# Designing a helical minibinder against an MmcQ/YjbR family protein

This site on an MmcQ/YjbR family DNA-binding protein from Alphaproteobacteria posed a problem of mixed chemistry. Aromatic rings and prolines lay among charged side chains and loop backbone, so a binder had to cover greasy surface without stranding polar groups. All structures and binding effects described here were computed, not measured.

Target sequence: MTTRDLTNKICASLPGSENSDPWKDVGKSADHDGPRHDVWKIGGKMYACVGSKTPGVSVKTDSIETAQMLIDVGLGTKAPYFHRSWVLLNEDVDEDELRHRLIGAYKIIRGKLTKKAQAALPPFEG

Starting binder, 65 residues: NSEEEKEKKIKILKEKISIYKEGLQALEEEKKKNPDSDDNDEIALMMMAAQEMIDYLEEKLEKLQ

Predicted complex (target, then binder):
Amino acid sequence: MTTRDLTNKICASLPGSENSDPWKDVGKSADHDGPRHDVWKIGGKMYACVGSKTPGVSVKTDSIETAQMLIDVGLGTKAPYFHRSWVLLNEDVDEDELRHRLIGAYKIIRGKLTKKAQAALPPFEG
Amino acid sequence: NSEEEKEKKIKILKEKISIYKEGLQALEEEKKKNPDSDDNDEIALMMMAAQEMIDYLEEKLEKLQ
Repeated sequence: MTTRDLTNKICASLPGSENSDPWKDVGKSADHDGPRHDVWKIGGKMYACVGSKTPGVSVKTDSIETAQMLIDVGLGTKAPYFHRSWVLLNEDVDEDELRHRLIGAYKIIRGKLTKKAQAALPPFEG
Repeated sequence: NSEEEKEKKIKILKEKISIYKEGLQALEEEKKKNPDSDDNDEIALMMMAAQEMIDYLEEKLEKLQ
């Protein structure tokens, strides 16, 4: 199972989590063999992303300091273009670490939604 | 003929690459206008996606040349 497949499996299991692809939504992407992304959102807000050719998984963390610590210990690199609180986890990231970081990212973004938006989502206990 | 079709595909790929590179630059400039905006995550996503499209098109171009 690839890191993409595992990411998609974990993210799809999270309540209210939705997959999207920027080029699929633009309407100009008529090229079916072109790049494909797996963007994971909760309440319309992105928390994780798998690029088409870029190895690894971009995930939101709770702070610039957390993202830098993950980079310093060798679990990831700076996620290009994203805010410094995001980290690009390595392609060979351990499954337990990947799961921890994906669930963490989901919780961070879900918690930043308005209370009305959170109440409209399926419940999440973990 | 096959050679003419190949040259036409090359020209189209080069034009698409140029368009996506211009789009990437425009997204970068838009992001700079509001560095702490909530919209910047979406702009960053579009920038990453544009770069990956450029990489894909450049790979296709390399295989034809």

The binder's second helix made most of the starting contacts, reaching from target W86, past Y81 and W23, to H37 and K53. Each trial mutated the parent, meaning the best design so far, and was compared with it.

## 1. A49->Q + E52->N + M53->Y

The predicted effect of A49->Q + E52->N + M53->Y was a reduction in binding. Binder Q49 reached target H37 but lacked alanine's backbone hydrogen bond to W23. Binder N52 lost the bonds to target S52 and T54, while Y53 traded target W23 for V26. The lost bonds may have mattered, but no mutation was isolated.

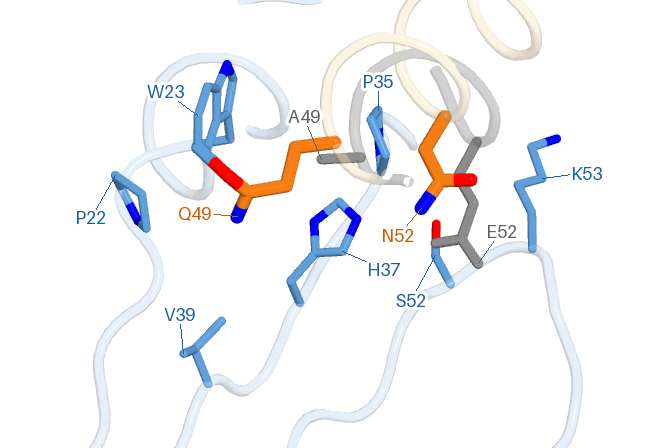
E52->N and A49->Q near target P22, W23 and H37, with old side chains gray, new ones orange and target residues blue. Dashes in these pictures mark polar contacts in a single prediction; the text goes by what most predictions agree on, which may be fewer bonds.

## 2. M48->F + A50->S + E52->L

The M48->F + A50->S + E52->L mutant looked like a step backward in the model. Binder F48 lost target C49, and S50 settled against target W23. Binder L52 touched target H37 and T54, but its hydrocarbon side chain could not replace glutamate's hydrogen bonds, a plausible cost beside a polar loop.

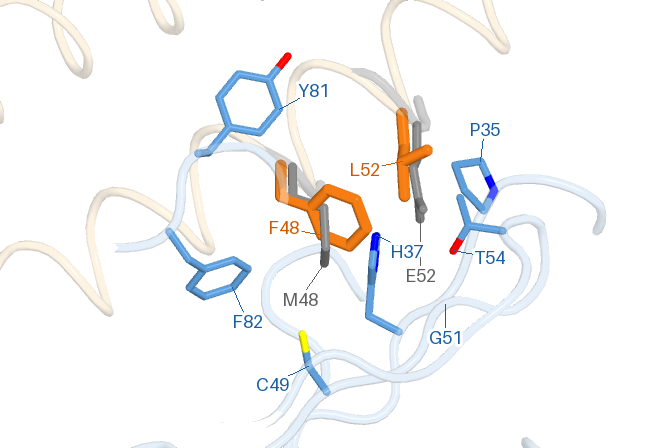
E52->L and M48->F with target H37, C49, T54 and Y81.

## 3. G23->E + M47->Q + D55->I

With G23->E + M47->Q + D55->I, predicted binding improved. Binder E23 only grazed target W23, and Q47 lay against target Y81 as methionine had. Binder I55 met target K53, where aspartate had made no steady contact. Replacing glycine may also have steadied the first helix, though the credit could not be divided. This design became the parent.

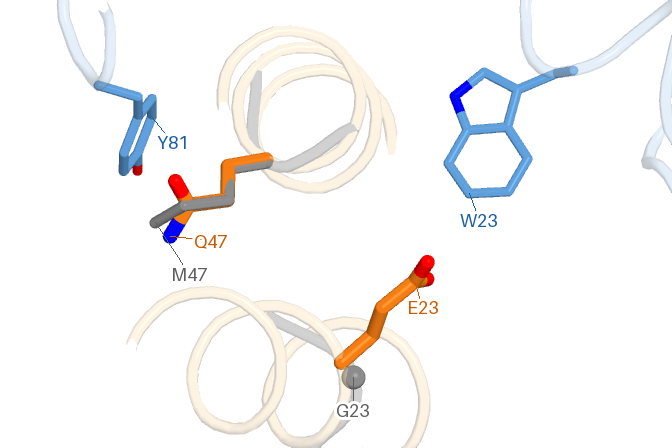
M47->Q and G23->E with target W23 and Y81.

## 4. Q47->V + M48->L + Y56->K

Q47->V + M48->L + Y56->K seemed to diminish predicted affinity sharply. In the parent, these binder positions had covered target Y81, H37 and C49, and the D33–P35 loop. The mutant could not be placed reliably on the target, so there were no new contacts to explain the loss.

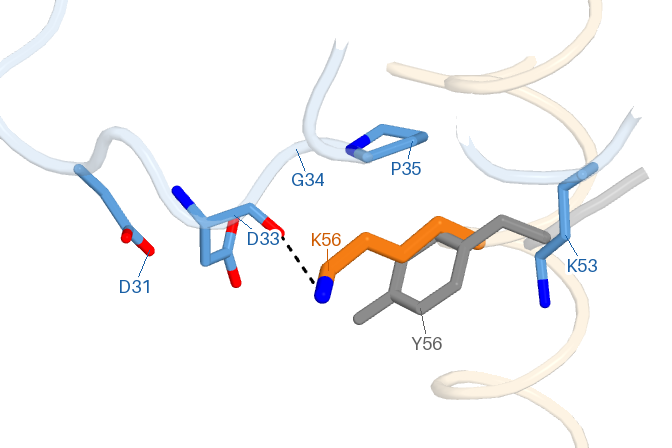
Y56->K with target D33, G34, P35 and K53.

## 5. I55->T

The computed effect of I55->T was neutral, and the parent stayed. Threonine rested against target K53 as isoleucine had. Both branch at the beta carbon, and the smaller, more polar residue apparently served equally well beside the lysine's carbon chain.

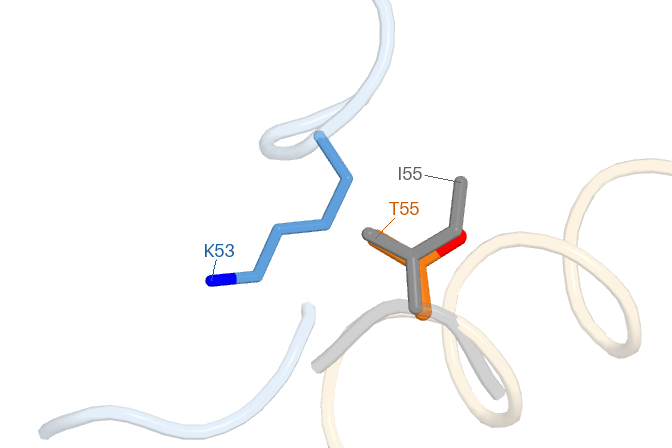
I55->T beside target K53.

## 6. A49->I

The A49->I mutant looked like a predicted improvement. Alanine had touched target W23 and hydrogen-bonded to it through the backbone, whereas isoleucine reached target P22 and H37. The larger nonpolar side chain probably filled the space between these rings better. The mutation was carried forward.

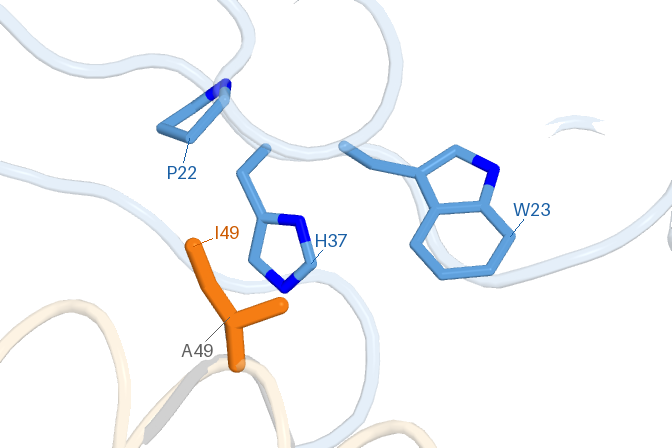
A49->I among target P22, W23 and H37.

## 7. L45->I + E52->Q + Y56->Q

Under L45->I + E52->Q + Y56->Q, modelled binding worsened greatly. Binder I45 touched more of the target, adding P22, C49 and F82, but binder D41 lost its bond to target W86. Binder Q52 kept the bonds to target S52–T54 but not to H37. Binder Q56 gave up tyrosine's contact with target D31 and P35, so losing the ring was one possible cause.

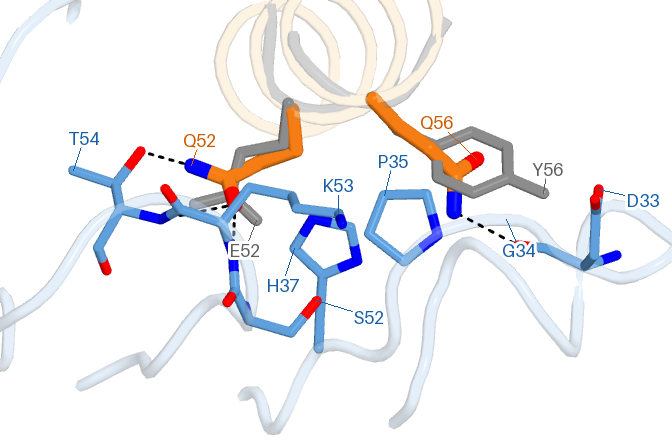
E52->Q and Y56->Q with target D33, P35, H37 and T54.

## 8. A44->S + L45->A + E52->N

A44->S + L45->A + E52->N seemed to enhance predicted affinity, and gave the next parent. Binder S44 added a hydrogen bond to the backbone of target Y81. The smaller A45 left target V39, kept M46 and reached F82. Binder N52 held the bonds to target S52–T54, unlike in trial 1, suggesting that its fit depended on its neighbours. Binder K16 also gained a salt bridge to target D31. No single mutation could be credited.

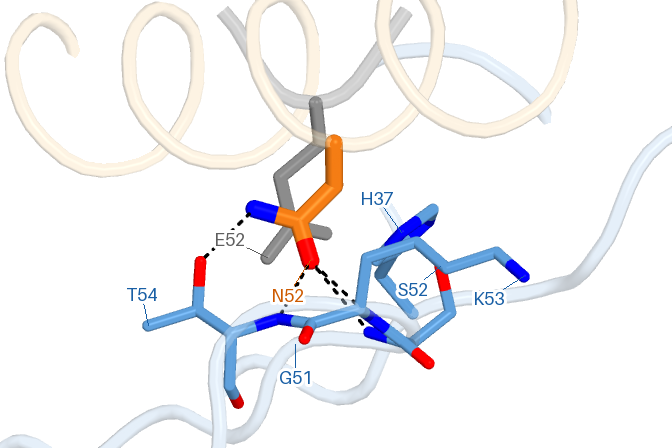
E52->N with target H37 and the G51–T54 loop.

## 9. Y20->M + K31->R + I49->Q

The predicted effect of Y20->M + K31->R + I49->Q was a large reduction in binding. Binder M20 kept target W23 but lost tyrosine's hydrogen bonds to S29 and A30. Binder R31 preserved the bond to the backbone of target Y81. Binder Q49 bonded to target D21 and W23 but left P22. As in trial 1, glutamine here accompanied a loss, consistent with a preference for nonpolar bulk.

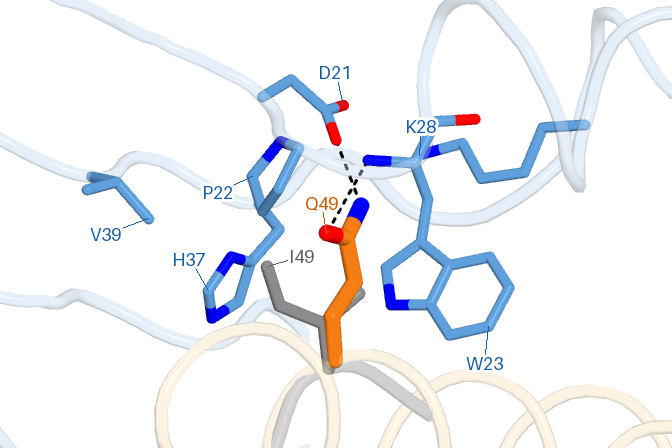
I49->Q with target D21, P22, W23 and H37.

## 10. K16->Q + I55->V + E59->L

The K16->Q + I55->V + E59->L mutant looked like a setback in the model. None of the new residues held a steady target contact. Salt bridges from binder K16 to target D31 and binder E59 to target K53 disappeared, along with the contact from position 55 to that lysine. Removing complementary charges probably contributed.

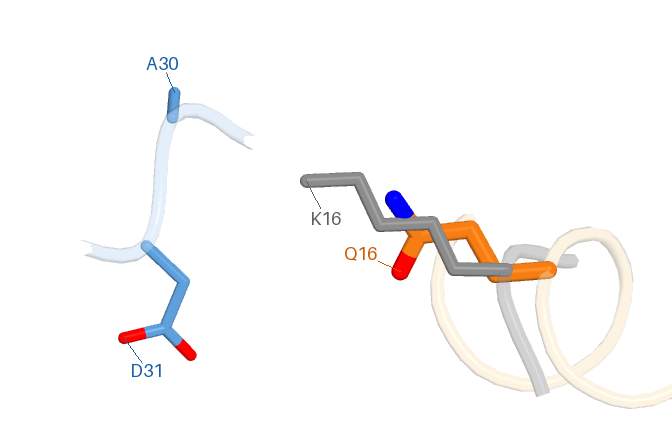
K16->Q near target A30 and D31.

## 11. K16->W + D38->E + N52->H

With K16->W + D38->E + N52->H, computed binding worsened. Binder W16 lay against target S29 and A30 but could not pair with D31. The longer binder E38 formed a salt bridge to target K45, while H52 lost target H37 and the bond to the T54 backbone. The new charge pair apparently did not offset the losses.

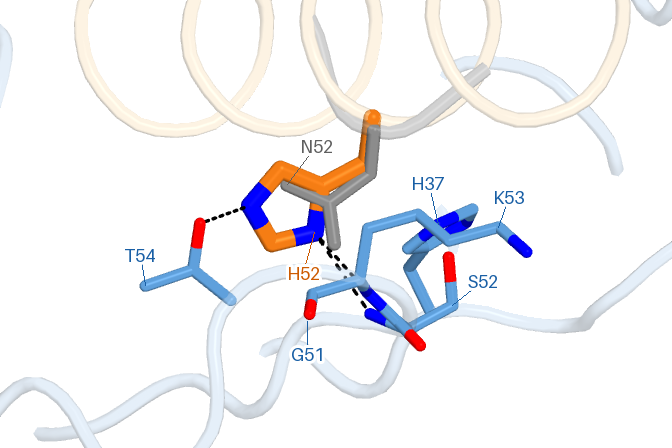
N52->H with target H37, S52, K53 and T54.

## 12. D41->A + E42->Q + I49->V

D41->A + E42->Q + I49->V seemed to diminish predicted affinity. Binder A41 lost its hold on target W86. Binder Q42 exchanged the salt bridge with target K41 for a hydrogen bond and picked up P22 and M46. Binder V49 kept isoleucine's partners, which made the missing carboxylates the likelier, though unproven, explanation.

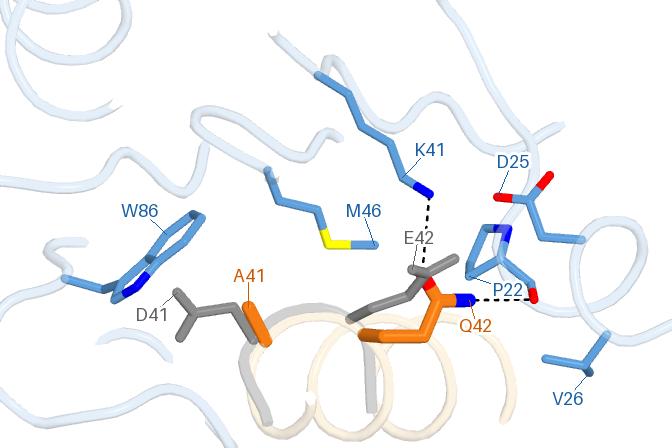
E42->Q and D41->A with target P22, K41, M46 and W86.

## 13. N1->S + M48->F + N52->E

The modelled effect of N1->S + M48->F + N52->E was neutral, leaving the parent in place. Binder position 1 stayed clear of the target, and F48 added contact with target T54. Binder E52 made the same hydrogen bonds to target S52–T54 as asparagine, suggesting that either could serve this loop.

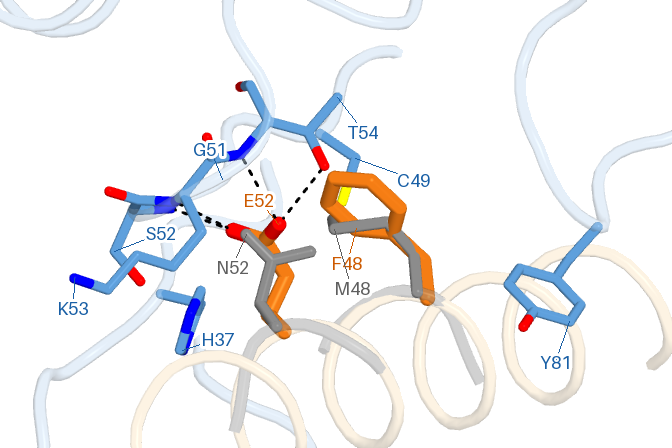
N52->E and M48->F with target H37, C49 and G51–T54.

## 14. M48->F

On its own, the M48->F mutant looked like a wash in the predictions and was not retained. Phenylalanine kept methionine's contacts with target C49 and G51 and added T54 and F82. The site evidently had room for a ring, but the extra contact brought no clear benefit.

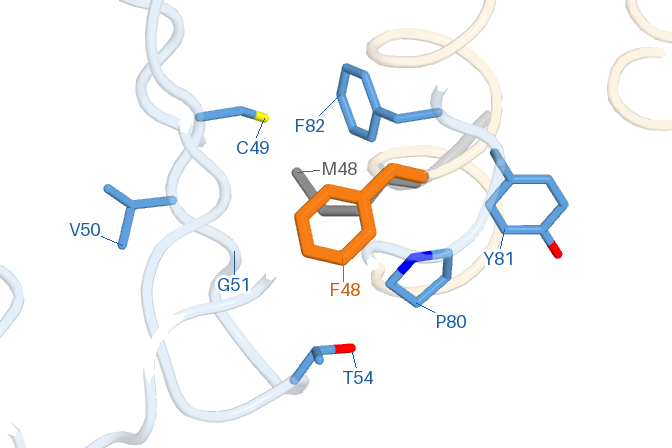
M48->F with target C49, G51, T54 and F82.

## 15. K31->D + S44->L + A45->V

After K31->D + S44->L + A45->V, predicted binding worsened severely, and no dependable bound structure emerged. Binder K31 and S44 had both hydrogen-bonded to the backbone of target Y81, while A45 had sat against target M46 and F82. Charge reversal or crowding could have been responsible, but there were no mutant contacts to check.

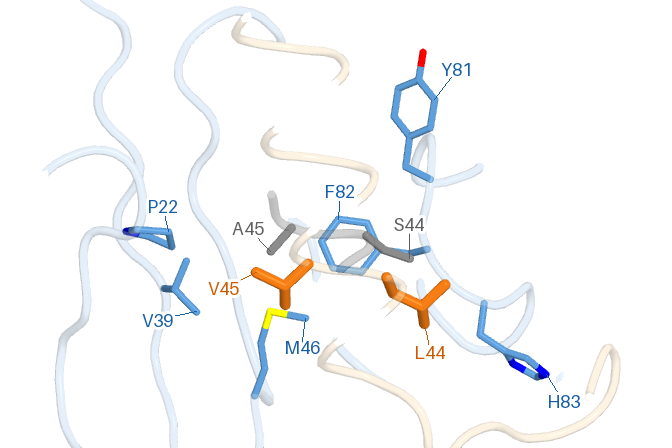
A45->V and S44->L with target M46, Y81 and F82.

## 16. M46->A

M46->A in the binder seemed to diminish predicted affinity greatly. Methionine had lain against target P22 and W23, with a backbone hydrogen bond to the latter, whereas alanine made no steady contact. Binder K16 also lost target A30 and D31. The long, flexible side chain probably helped seat the binder as a whole.

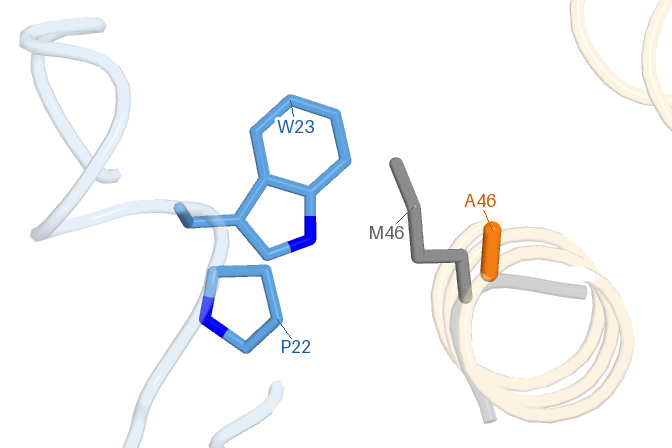
Binder M46->A beside target P22 and W23.

## 17. Y56->K

The computed effect of Y56->K alone was a large reduction in binding. Tyrosine had covered target G34, P35 and K53, but lysine merely brushed K53, a like charge. Binder K16 and Y20 also lost contacts around target A30. Together with trials 4 and 7, this suggested that the loop favoured a broad, flat ring.

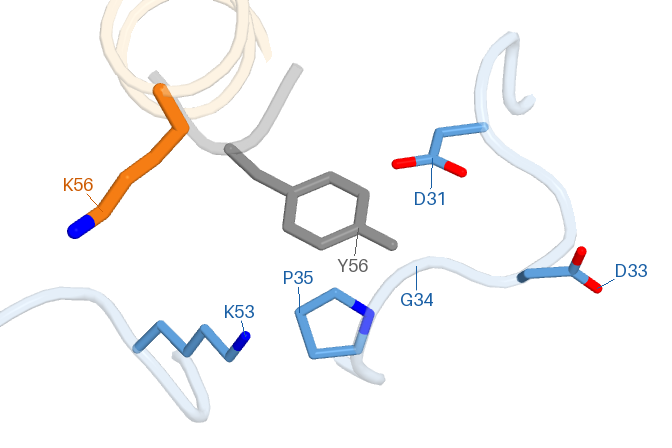
Y56->K with target G34, P35 and K53.

## The final design

The best design came from trial 8 and carried G23->E + A44->S + L45->A + M47->Q + A49->I + E52->N + D55->I. It was predicted to bind far better than the starting binder, with a confidently modelled interface.

Final sequence: NSEEEKEKKIKILKEKISIYKEELQALEEEKKKNPDSDDNDEISAMQMIAQNMIIYLEEKLEKLQ

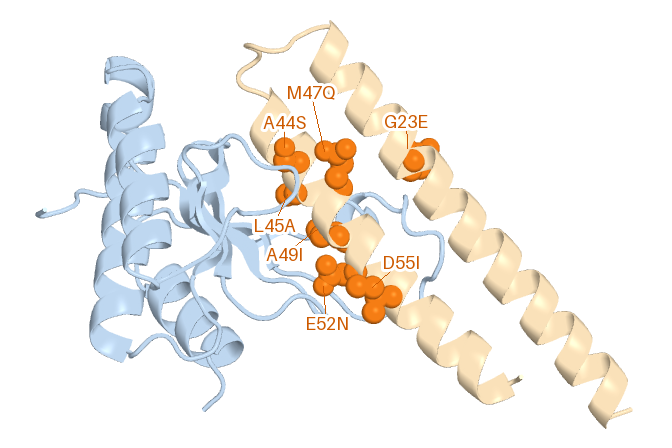
The final complex, with the target pale blue, the binder pale orange and side chains that differ from the start as orange spheres.

## What the target wants

The predictions favoured nonpolar cover for the target's rings: binder M46 on target P22 and W23, binder I49 among target P22, W23 and H37, and binder Y56 over target G34 and P35. Single mutations supported each, and argued against alanine at 46 or lysine at 56.

Evidence from combined mutations was less certain. It favoured small residues at binder positions 44 and 45, with serine bonding to the backbone of target Y81, and asparagine or glutamate at 52 to engage target S52–T54. It also supported keeping the binder's polar links: K16 to target D31, Y20 to target S29 and A30, K31 to target Y81, D41 to target W86, E42 to target K41, and E59 to target K53. Removing these links, placing glutamine at 49 or using beta-branched residues at 45 accompanied weaker predicted binding.

Binder position 48 tolerated methionine or phenylalanine, and position 55 isoleucine or threonine. Added contacts alone did not guarantee a predicted gain.